Client: My target is molybdopterin molybdenumtransferase from Flavonifractor sp. An306: MLLAARLAELGFETETAHQGDNPAAVAEAMRELLNICDVLLTTGGVSVGDKDIFHQALPLLGAERIFWRVNLKPGTPAMYSLYKGKPILSLSGNPFAAFTTFELLARPLLAALSGEEGPRWGEGVLDTPFPKASPRRRFIRGRYENGHITLPEGHASGMLASLVGCNCLAELPAGSPPAETGTRVRILLLE

My starting nanobody, numbered sequentially, is: QVQLQESGGGLVQAGSSLRLACAATGSLSSVDAVGWYRQAPGKQRGMVAIIDNGGSTEYADSVKGRFTISRDNAKNTVYLQMNSLKPEDTATYYCHAFNDPKNGILVVRKAYWGQGTQVTVSS

In silico complex, binder last:
Amino acid sequence: MLLAARLAELGFETETAHQGDNPAAVAEAMRELLNICDVLLTTGGVSVGDKDIFHQALPLLGAERIFWRVNLKPGTPAMYSLYKGKPILSLSGNPFAAFTTFELLARPLLAALSGEEGPRWGEGVLDTPFPKASPRRRFIRGRYENGHITLPEGHASGMLASLVGCNCLAELPAGSPPAETGTRVRILLLE
Amino acid sequence: QVQLQESGGGLVQAGSSLRLACAATGSLSSVDAVGWYRQAPGKQRGMVAIIDNGGSTEYADSVKGRFTISRDNAKNTVYLQMNSLKPEDTATYYCHAFNDPKNGILVVRKAYWGQGTQVTVSS
Repeated sequence: MLLAARLAELGFETETAHQGDNPAAVAEAMRELLNICDVLLTTGGVSVGDKDIFHQALPLLGAERIFWRVNLKPGTPAMYSLYKGKPILSLSGNPFAAFTTFELLARPLLAALSGEEGPRWGEGVLDTPFPKASPRRRFIRGRYENGHITLPEGHASGMLASLVGCNCLAELPAGSPPAETGTRVRILLLE
Repeated sequence: QVQLQESGGGLVQAGSSLRLACAATGSLSSVDAVGWYRQAPGKQRGMVAIIDNGGSTEYADSVKGRFTISRDNAKNTVYLQMNSLKPEDTATYYCHAFNDPKNGILVVRKAYWGQGTQVTVSS
């Protein structure tokens, strides 16, 4: 629900398609879907590499892989491919990772394709500490109000319900120590 | 394919109520959720309320407690009951049906939303 609802907010309609487990059949299905899309998104099937369905299907389709993996936490296994100029963006099966890379990668792509402005960035001060070092660039969910950012505490079971009440993704640059209250961070606004 | 048509907008005074309707051709049970969205001139489109097939709802913070989304499967219609209207609620309102990705393929296309239904709240 979250990605489709977000896409509607951005001015896009969506349809889901079932994927099977046969790479050649998946490639042929994708060929047909690429005729009717502006962008093809995939979720799951990219985390491990050559055993994943999309790592197998995209070469059979004849897509050009532009990149696999991004230096981000979460969402590291994101993959971007082109088929006859049409973008194929493949996101993790993990819900928060998919949402994060959607906002960071898919949203700017969609804005560029529609000629609209990309996502807006801001800055704020943490009111909640984040007690982990971030060796890689990290994005965490937050609520931004009046120059201040509150980070939620842990949530039950990894559901996207953890985004309830959040309106931004706060950035912790690569190499960041644990962040204390008062730390100034950049934020990606989710509106 | 489900096609949706909005209705029920109008010009009202602050504090008034309106009920918007989103009538479908084709079965609403064939989509995972229906959402109401709004866009004021010069502003980005924003989610107002969403209802899924199981009856679960979600609201934007700015309308929570004032707006209620509901679903009537017999009439194949989704409603947005808007109470305690404020001038800030002035916008064109649109409804949209969507399905969530389920670890698969999502076909994304530019949406050509219709006229919507205009709600104007005067102070």

How does it sit?

Consultant: Its CDR3 runs between two target strands, hydrogen bonding backbone to backbone with residues including Glu13, Glu15, Val39 and Leu41. The framework rests against the target helix bearing Ala8 and Glu9. All structures and outcomes here are computed, not measured. The residues we replace belong to the binder, and the partners they touch belong to the target.

Client: Say we engineer F98Y and G104R into CDR3, where Phe98 rests on Ala4 and Ala5, and Gly104 hydrogen bonds to Thr43. Gain, loss or no real change?

Consultant: A large predicted loss. Tyr98 keeps the same partners, while Arg104 holds Thr43's backbone and reaches Gln19 and Phe54. These contacts don't explain the drop.

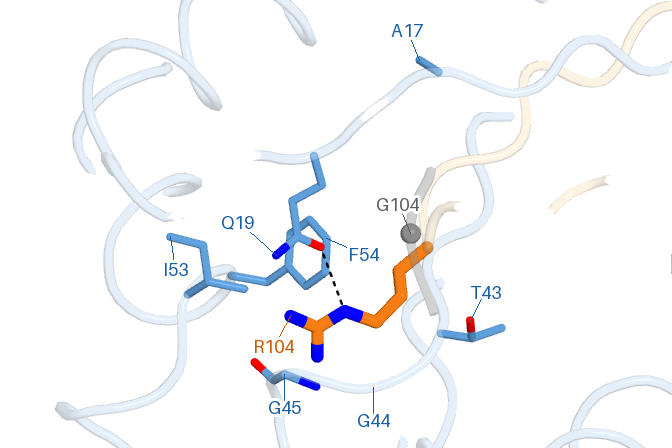
G104R near target Gln19, Thr43 and Phe54, with the old side chain gray, the new orange and the target blue. These views use one predicted model apiece and draw its polar contacts as dashes; the text follows the consensus of the predictions, so the two can differ.

Client: Asn103 grazes the target around Gly44, and Ile105 nestles against Ala17, Leu33, Leu40 and Phe54. Is binding diminished with N103L and I105M?

Consultant: Yes, in the prediction. Leu103 meets Gly44, and Met105 trades Leu40 for Gln19. Flexible methionine may fit that greasy patch less snugly than branched isoleucine.

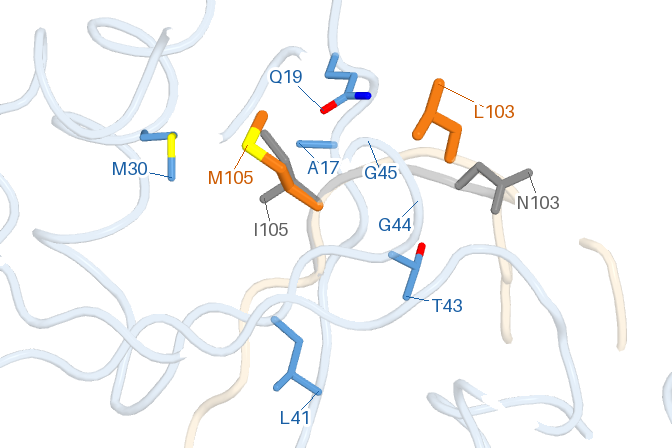
I105M and N103L near target Ala17, Gln19 and Gly44.

Client: Do D100W, G104S and R109K undermine the baseline? Asp100 brushes the target's N-terminus, Gly104 holds Thr43, and Arg109 forms salt bridges with Glu13 and Glu15.

Consultant: Yes, predicted binding falls sharply, and no reliable pose emerges. Lysine keeps the charge but lacks arginine's broad hydrogen-bonding tip, though any of these replacements could be responsible.

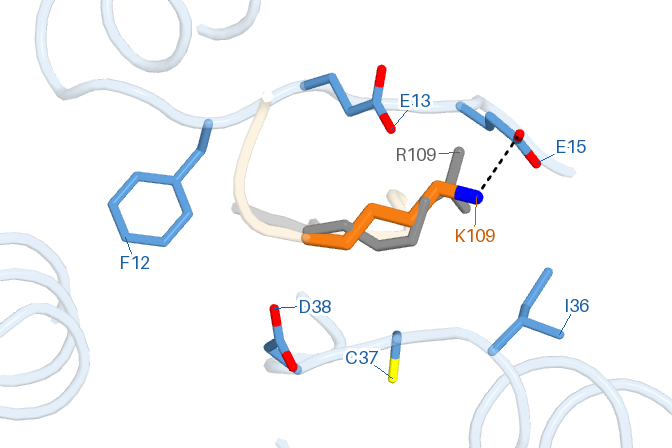
R109K beside target Glu13, Glu15 and Ile36.

Client: Evaluate D100G with V108F: better, worse or equivalent? Asp100 makes only glancing contact, while Val108 sits among Leu7, Phe12, Val39 and Leu41.

Consultant: A far worse predicted binder, with no dependable placement. Phenylalanine may overfill that hydrophobic pocket, or glycine may loosen the loop.

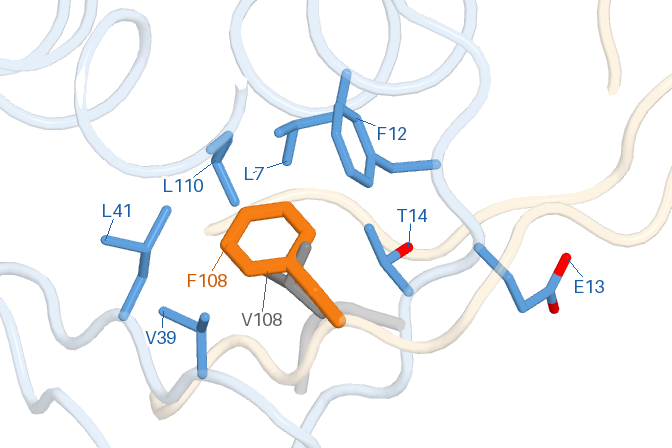
V108F among target Leu7, Phe12, Val39 and Leu41.

Client: Real talk, are D52L, F98H and L106H bad news? Asp52 in CDR2 has no steady partner, Phe98 touches Ala4 and Ala5, and Leu106 lies against Thr14, Thr16 and Leu41.

Consultant: No, good news: predicted binding rises, and this becomes the baseline. Leu52 has no steady partner either, and His98 keeps Ala4. His106 hydrogen bonds to Thr16 and Thr43 while packing against Leu41 and Thr42. A polar ring plausibly suits those threonine hydroxyls, although it doesn't arrive alone.

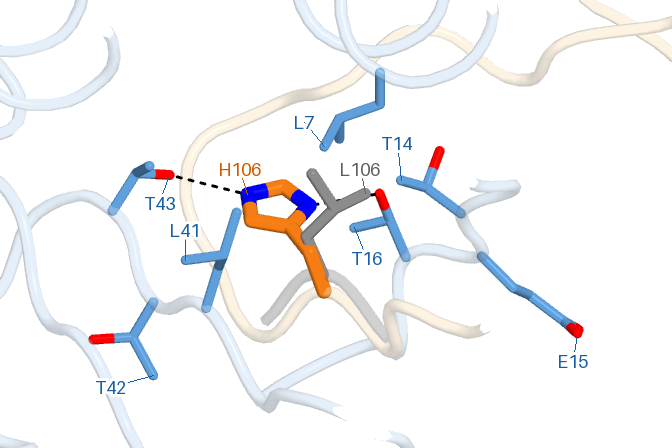
L106H beside target Thr16, Leu41, Thr42 and Thr43.

Client: Do G104A, V107I and V108S strengthen binding? Gly104 bonds to Thr43, Val107 touches Leu33, Ile36 and Cys37, and Val108 occupies the Leu7 pocket.

Consultant: No, modelled binding gets much weaker, and the pose is uncertain. Small, polar serine could leave that oily pocket underfilled.

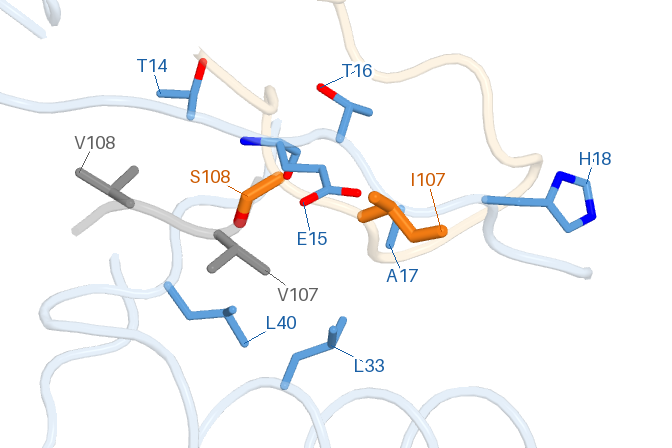
V107I and V108S laid onto the baseline's pose, near target Thr14, Leu33 and Leu40.

Client: Suppose we introduce L52D, K102P and H106L. Leu52 lacks steady contact, Lys102 skims Thr16 and Thr43, and His106 hydrogen bonds to both. Gain, loss or neither?

Consultant: A steep predicted loss. Asp52 touches Met1 and Pro102's backbone bonds to Thr43, but Leu106 retains only its backbone bond to Leu41. Losing histidine's polar contacts probably contributes.

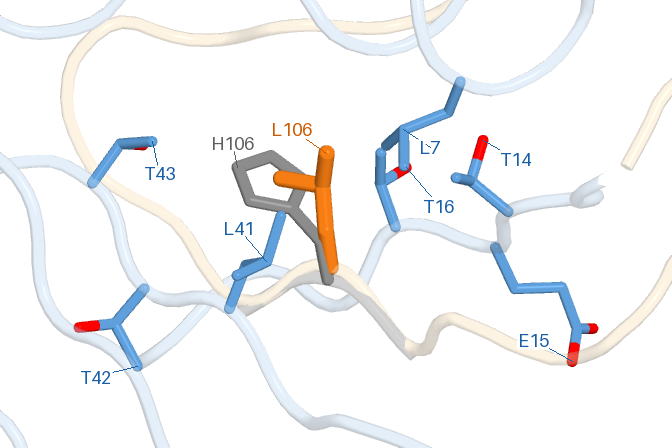
H106L near target Thr16, Leu41 and Thr43.

Client: Is binding diminished with G104P, I105L and A111W? Gly104 holds Thr43, Ile105 touches Gln19, Leu33, Leu40 and Phe54, and Ala111 lies against Phe12 and Glu13.

Consultant: Yes, greatly by prediction, with no trustworthy pose. Proline restricts the backbone and lacks an amide hydrogen, which might disrupt pairing with Thr43. Tryptophan could also crowd its site.

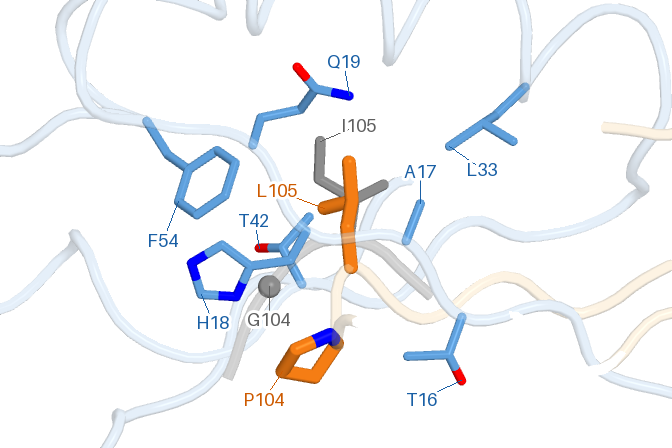
I105L and G104P near target Ala17, Gln19, Leu33 and Phe54.

Client: Do G104N and I105V undermine the baseline's hold on Thr43 and the Leu33 patch, respectively?

Consultant: Yes, expected binding drops heavily, and the binder finds no convincing position. Valine may reach less of the patch, and asparagine may hinder a bend that glycine allows.

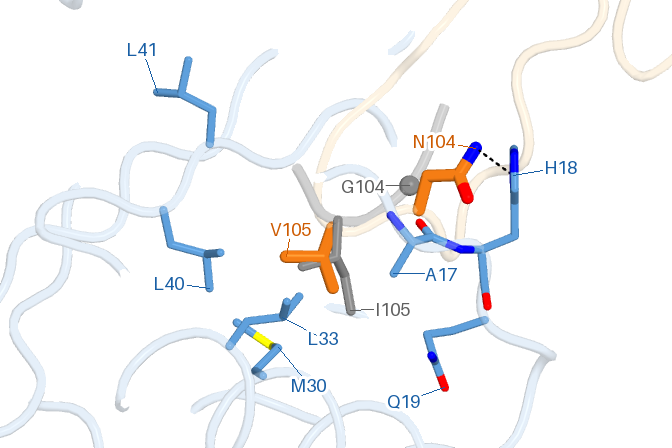
I105V and G104N near target Ala17, Leu33 and Leu40.

Client: Evaluate K102L, G104E and K110N. Lys102 scarcely meets the target, Gly104 pairs with Thr43, and Lys110 bonds to Asp38's backbone.

Consultant: A much worse predicted binder, without a settled pose. Glycine is replaced again, but shedding positive charge and adding negative charge against an acidic target could matter too.

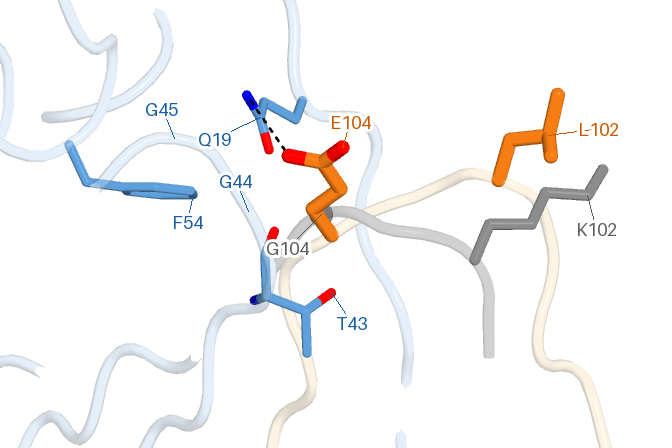
G104E and K102L near target Gln19, Thr43 and Phe54.

Client: Are I105F, H106L and V108D bad news? The old residues engage the Leu33 patch, the threonines and the Leu7 pocket, respectively.

Consultant: Yes, predicted binding suffers badly, with no credible pose. Burying aspartate's charge among hydrophobic side chains is likely costly, and histidine's hydrogen bonding goes too.

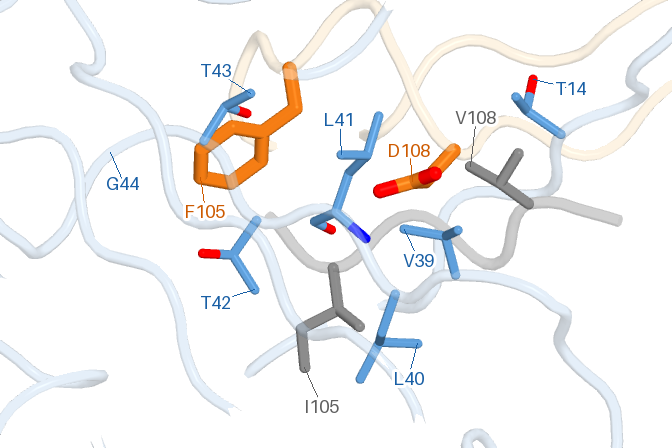
I105F and V108D laid onto the baseline's pose, near target Val39, Leu40 and Leu41.

Client: Do K102N and G104D strengthen binding? Lys102 only skims Thr16 and Thr43, while Gly104 bonds to the latter.

Consultant: No, computed binding is far weaker. Asn102 grazes Thr43, and Asp104 keeps that partner while adding His18. However, the binder's His106 loses its Thr16 bond and its packing on Thr42 and Thr43, suggesting the loop shifts at its expense.

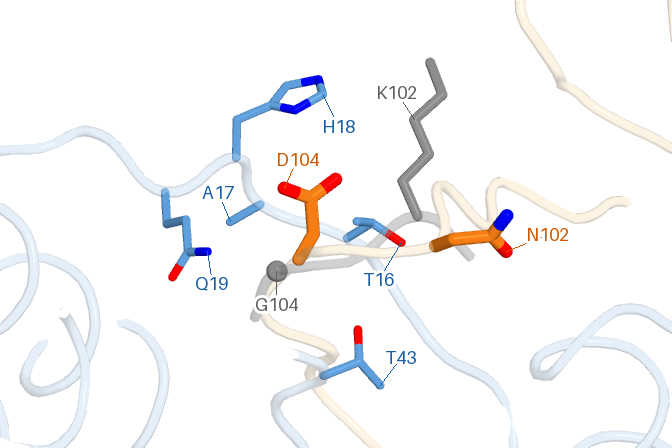
G104D and K102N near target Thr16, His18 and Thr43.

Client: Say we make H98F, H106L and R109K. His98 touches Ala4, His106 bonds to the threonines, and Arg109 pairs with Glu13. Gain, loss or no change?

Consultant: A predicted loss. Phe98 adds Ala5 and Ala8, Leu106 rests on Thr14 and Leu41, and Lys109 touches Glu13 and Ile36. The threonine hydrogen bonds and the salt bridge disappear, and the added packing apparently cannot compensate.

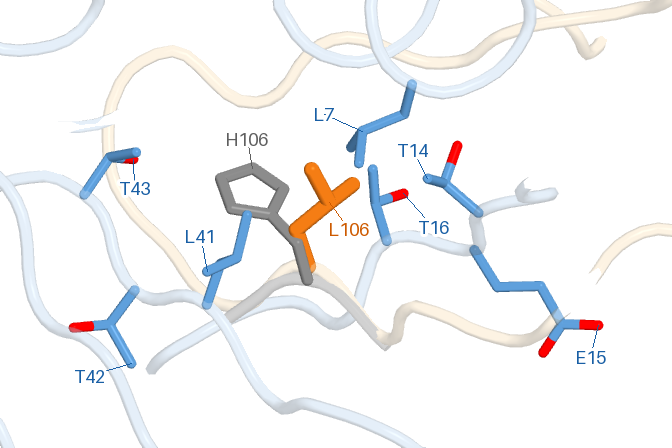
H106L among target Thr14, Thr16, Leu41 and Thr43.

Client: Is binding diminished with K110R and A111L? Lys110 bonds to Asp38's backbone, while Ala111 pairs with Gly11 and touches Phe12 and Glu13.

Consultant: No, it is predicted to be enhanced, making this the baseline. Those contacts survive, Arg110 adds packing on Phe12 and Ser114, and Leu111 extends onto Ala8 and Gly11. The larger side chains seem to cover more surface around Phe12, though their shares can't be separated.

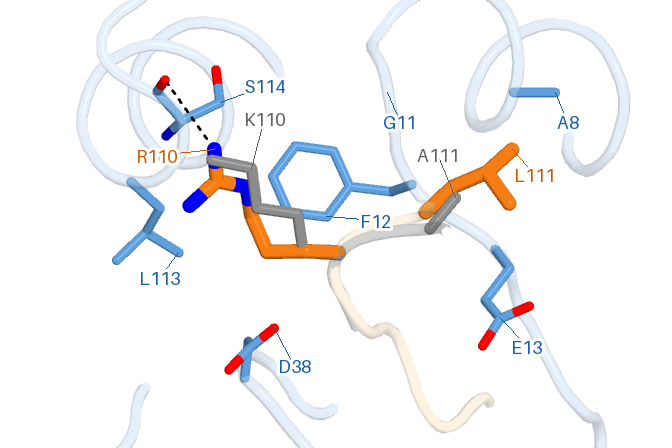
K110R and A111L near target Ala8, Phe12, Asp38 and Ser114.

Client: Do P101S, G104S and H106L undermine that baseline? Pro101 rests on Ala4, Gly104 holds Thr43, and His106 bonds to Thr16 and Thr43.

Consultant: Yes, predicted binding declines. Ser101 merely brushes Thr16, Ser104 reaches Gln19 and Phe54, and Leu106 packs on Thr14. The binder's Asn103 also lets go of Thr43, so a looser hold around the threonines is a likely cause.

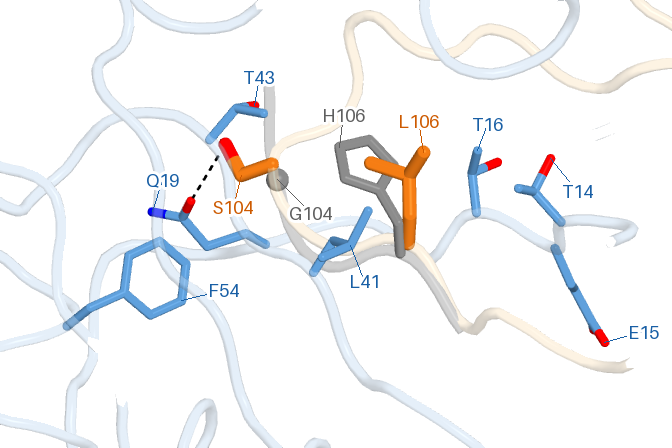
H106L and G104S near target Thr14, Thr16, Gln19 and Thr43.

Client: Which design comes out best?

Consultant: The one carrying D52L, F98H, L106H, K110R and A111L. Its modelled interface is confident, and its predicted binding is far better than the start's: QVQLQESGGGLVQAGSSLRLACAATGSLSSVDAVGWYRQAPGKQRGMVAIILNGGSTEYADSVKGRFTISRDNAKNTVYLQMNSLKPEDTATYYCHAHNDPKNGIHVVRRLYWGQGTQVTVSS

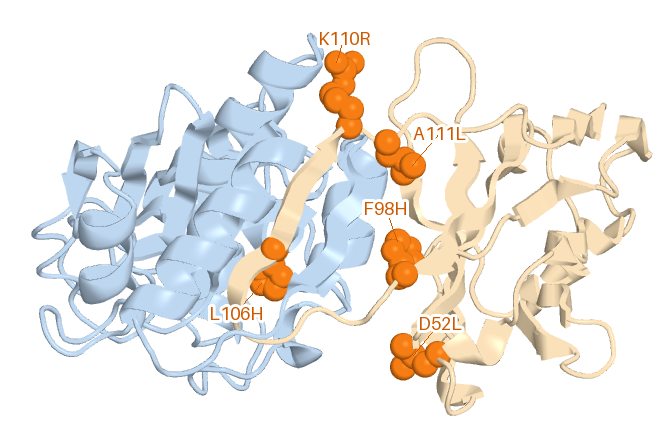
The final complex, target pale blue and binder pale orange, with changed side chains as orange spheres.

Client: So what does this target want?

Consultant: The predictions favor a CDR3 that pairs its backbone with the target's strands and matches each side chain to its surroundings. That means Ile105 and Val107 on the hydrophobic patch around Leu33, compact Val108 in the Leu7 pocket, and polar His106 between Thr16 and Thr43. They also favor Arg109 facing Glu13 and Glu15, with Arg110 and Leu111 covering Phe12.

Keep Gly104, since every variant replacing it fares worse, even with added contacts. Avoid leucine at binder position 106, lysine at 109, reshaping Ile105, and bulky or polar residues at 108. Every variant combines replacements, so these individual preferences remain inferences.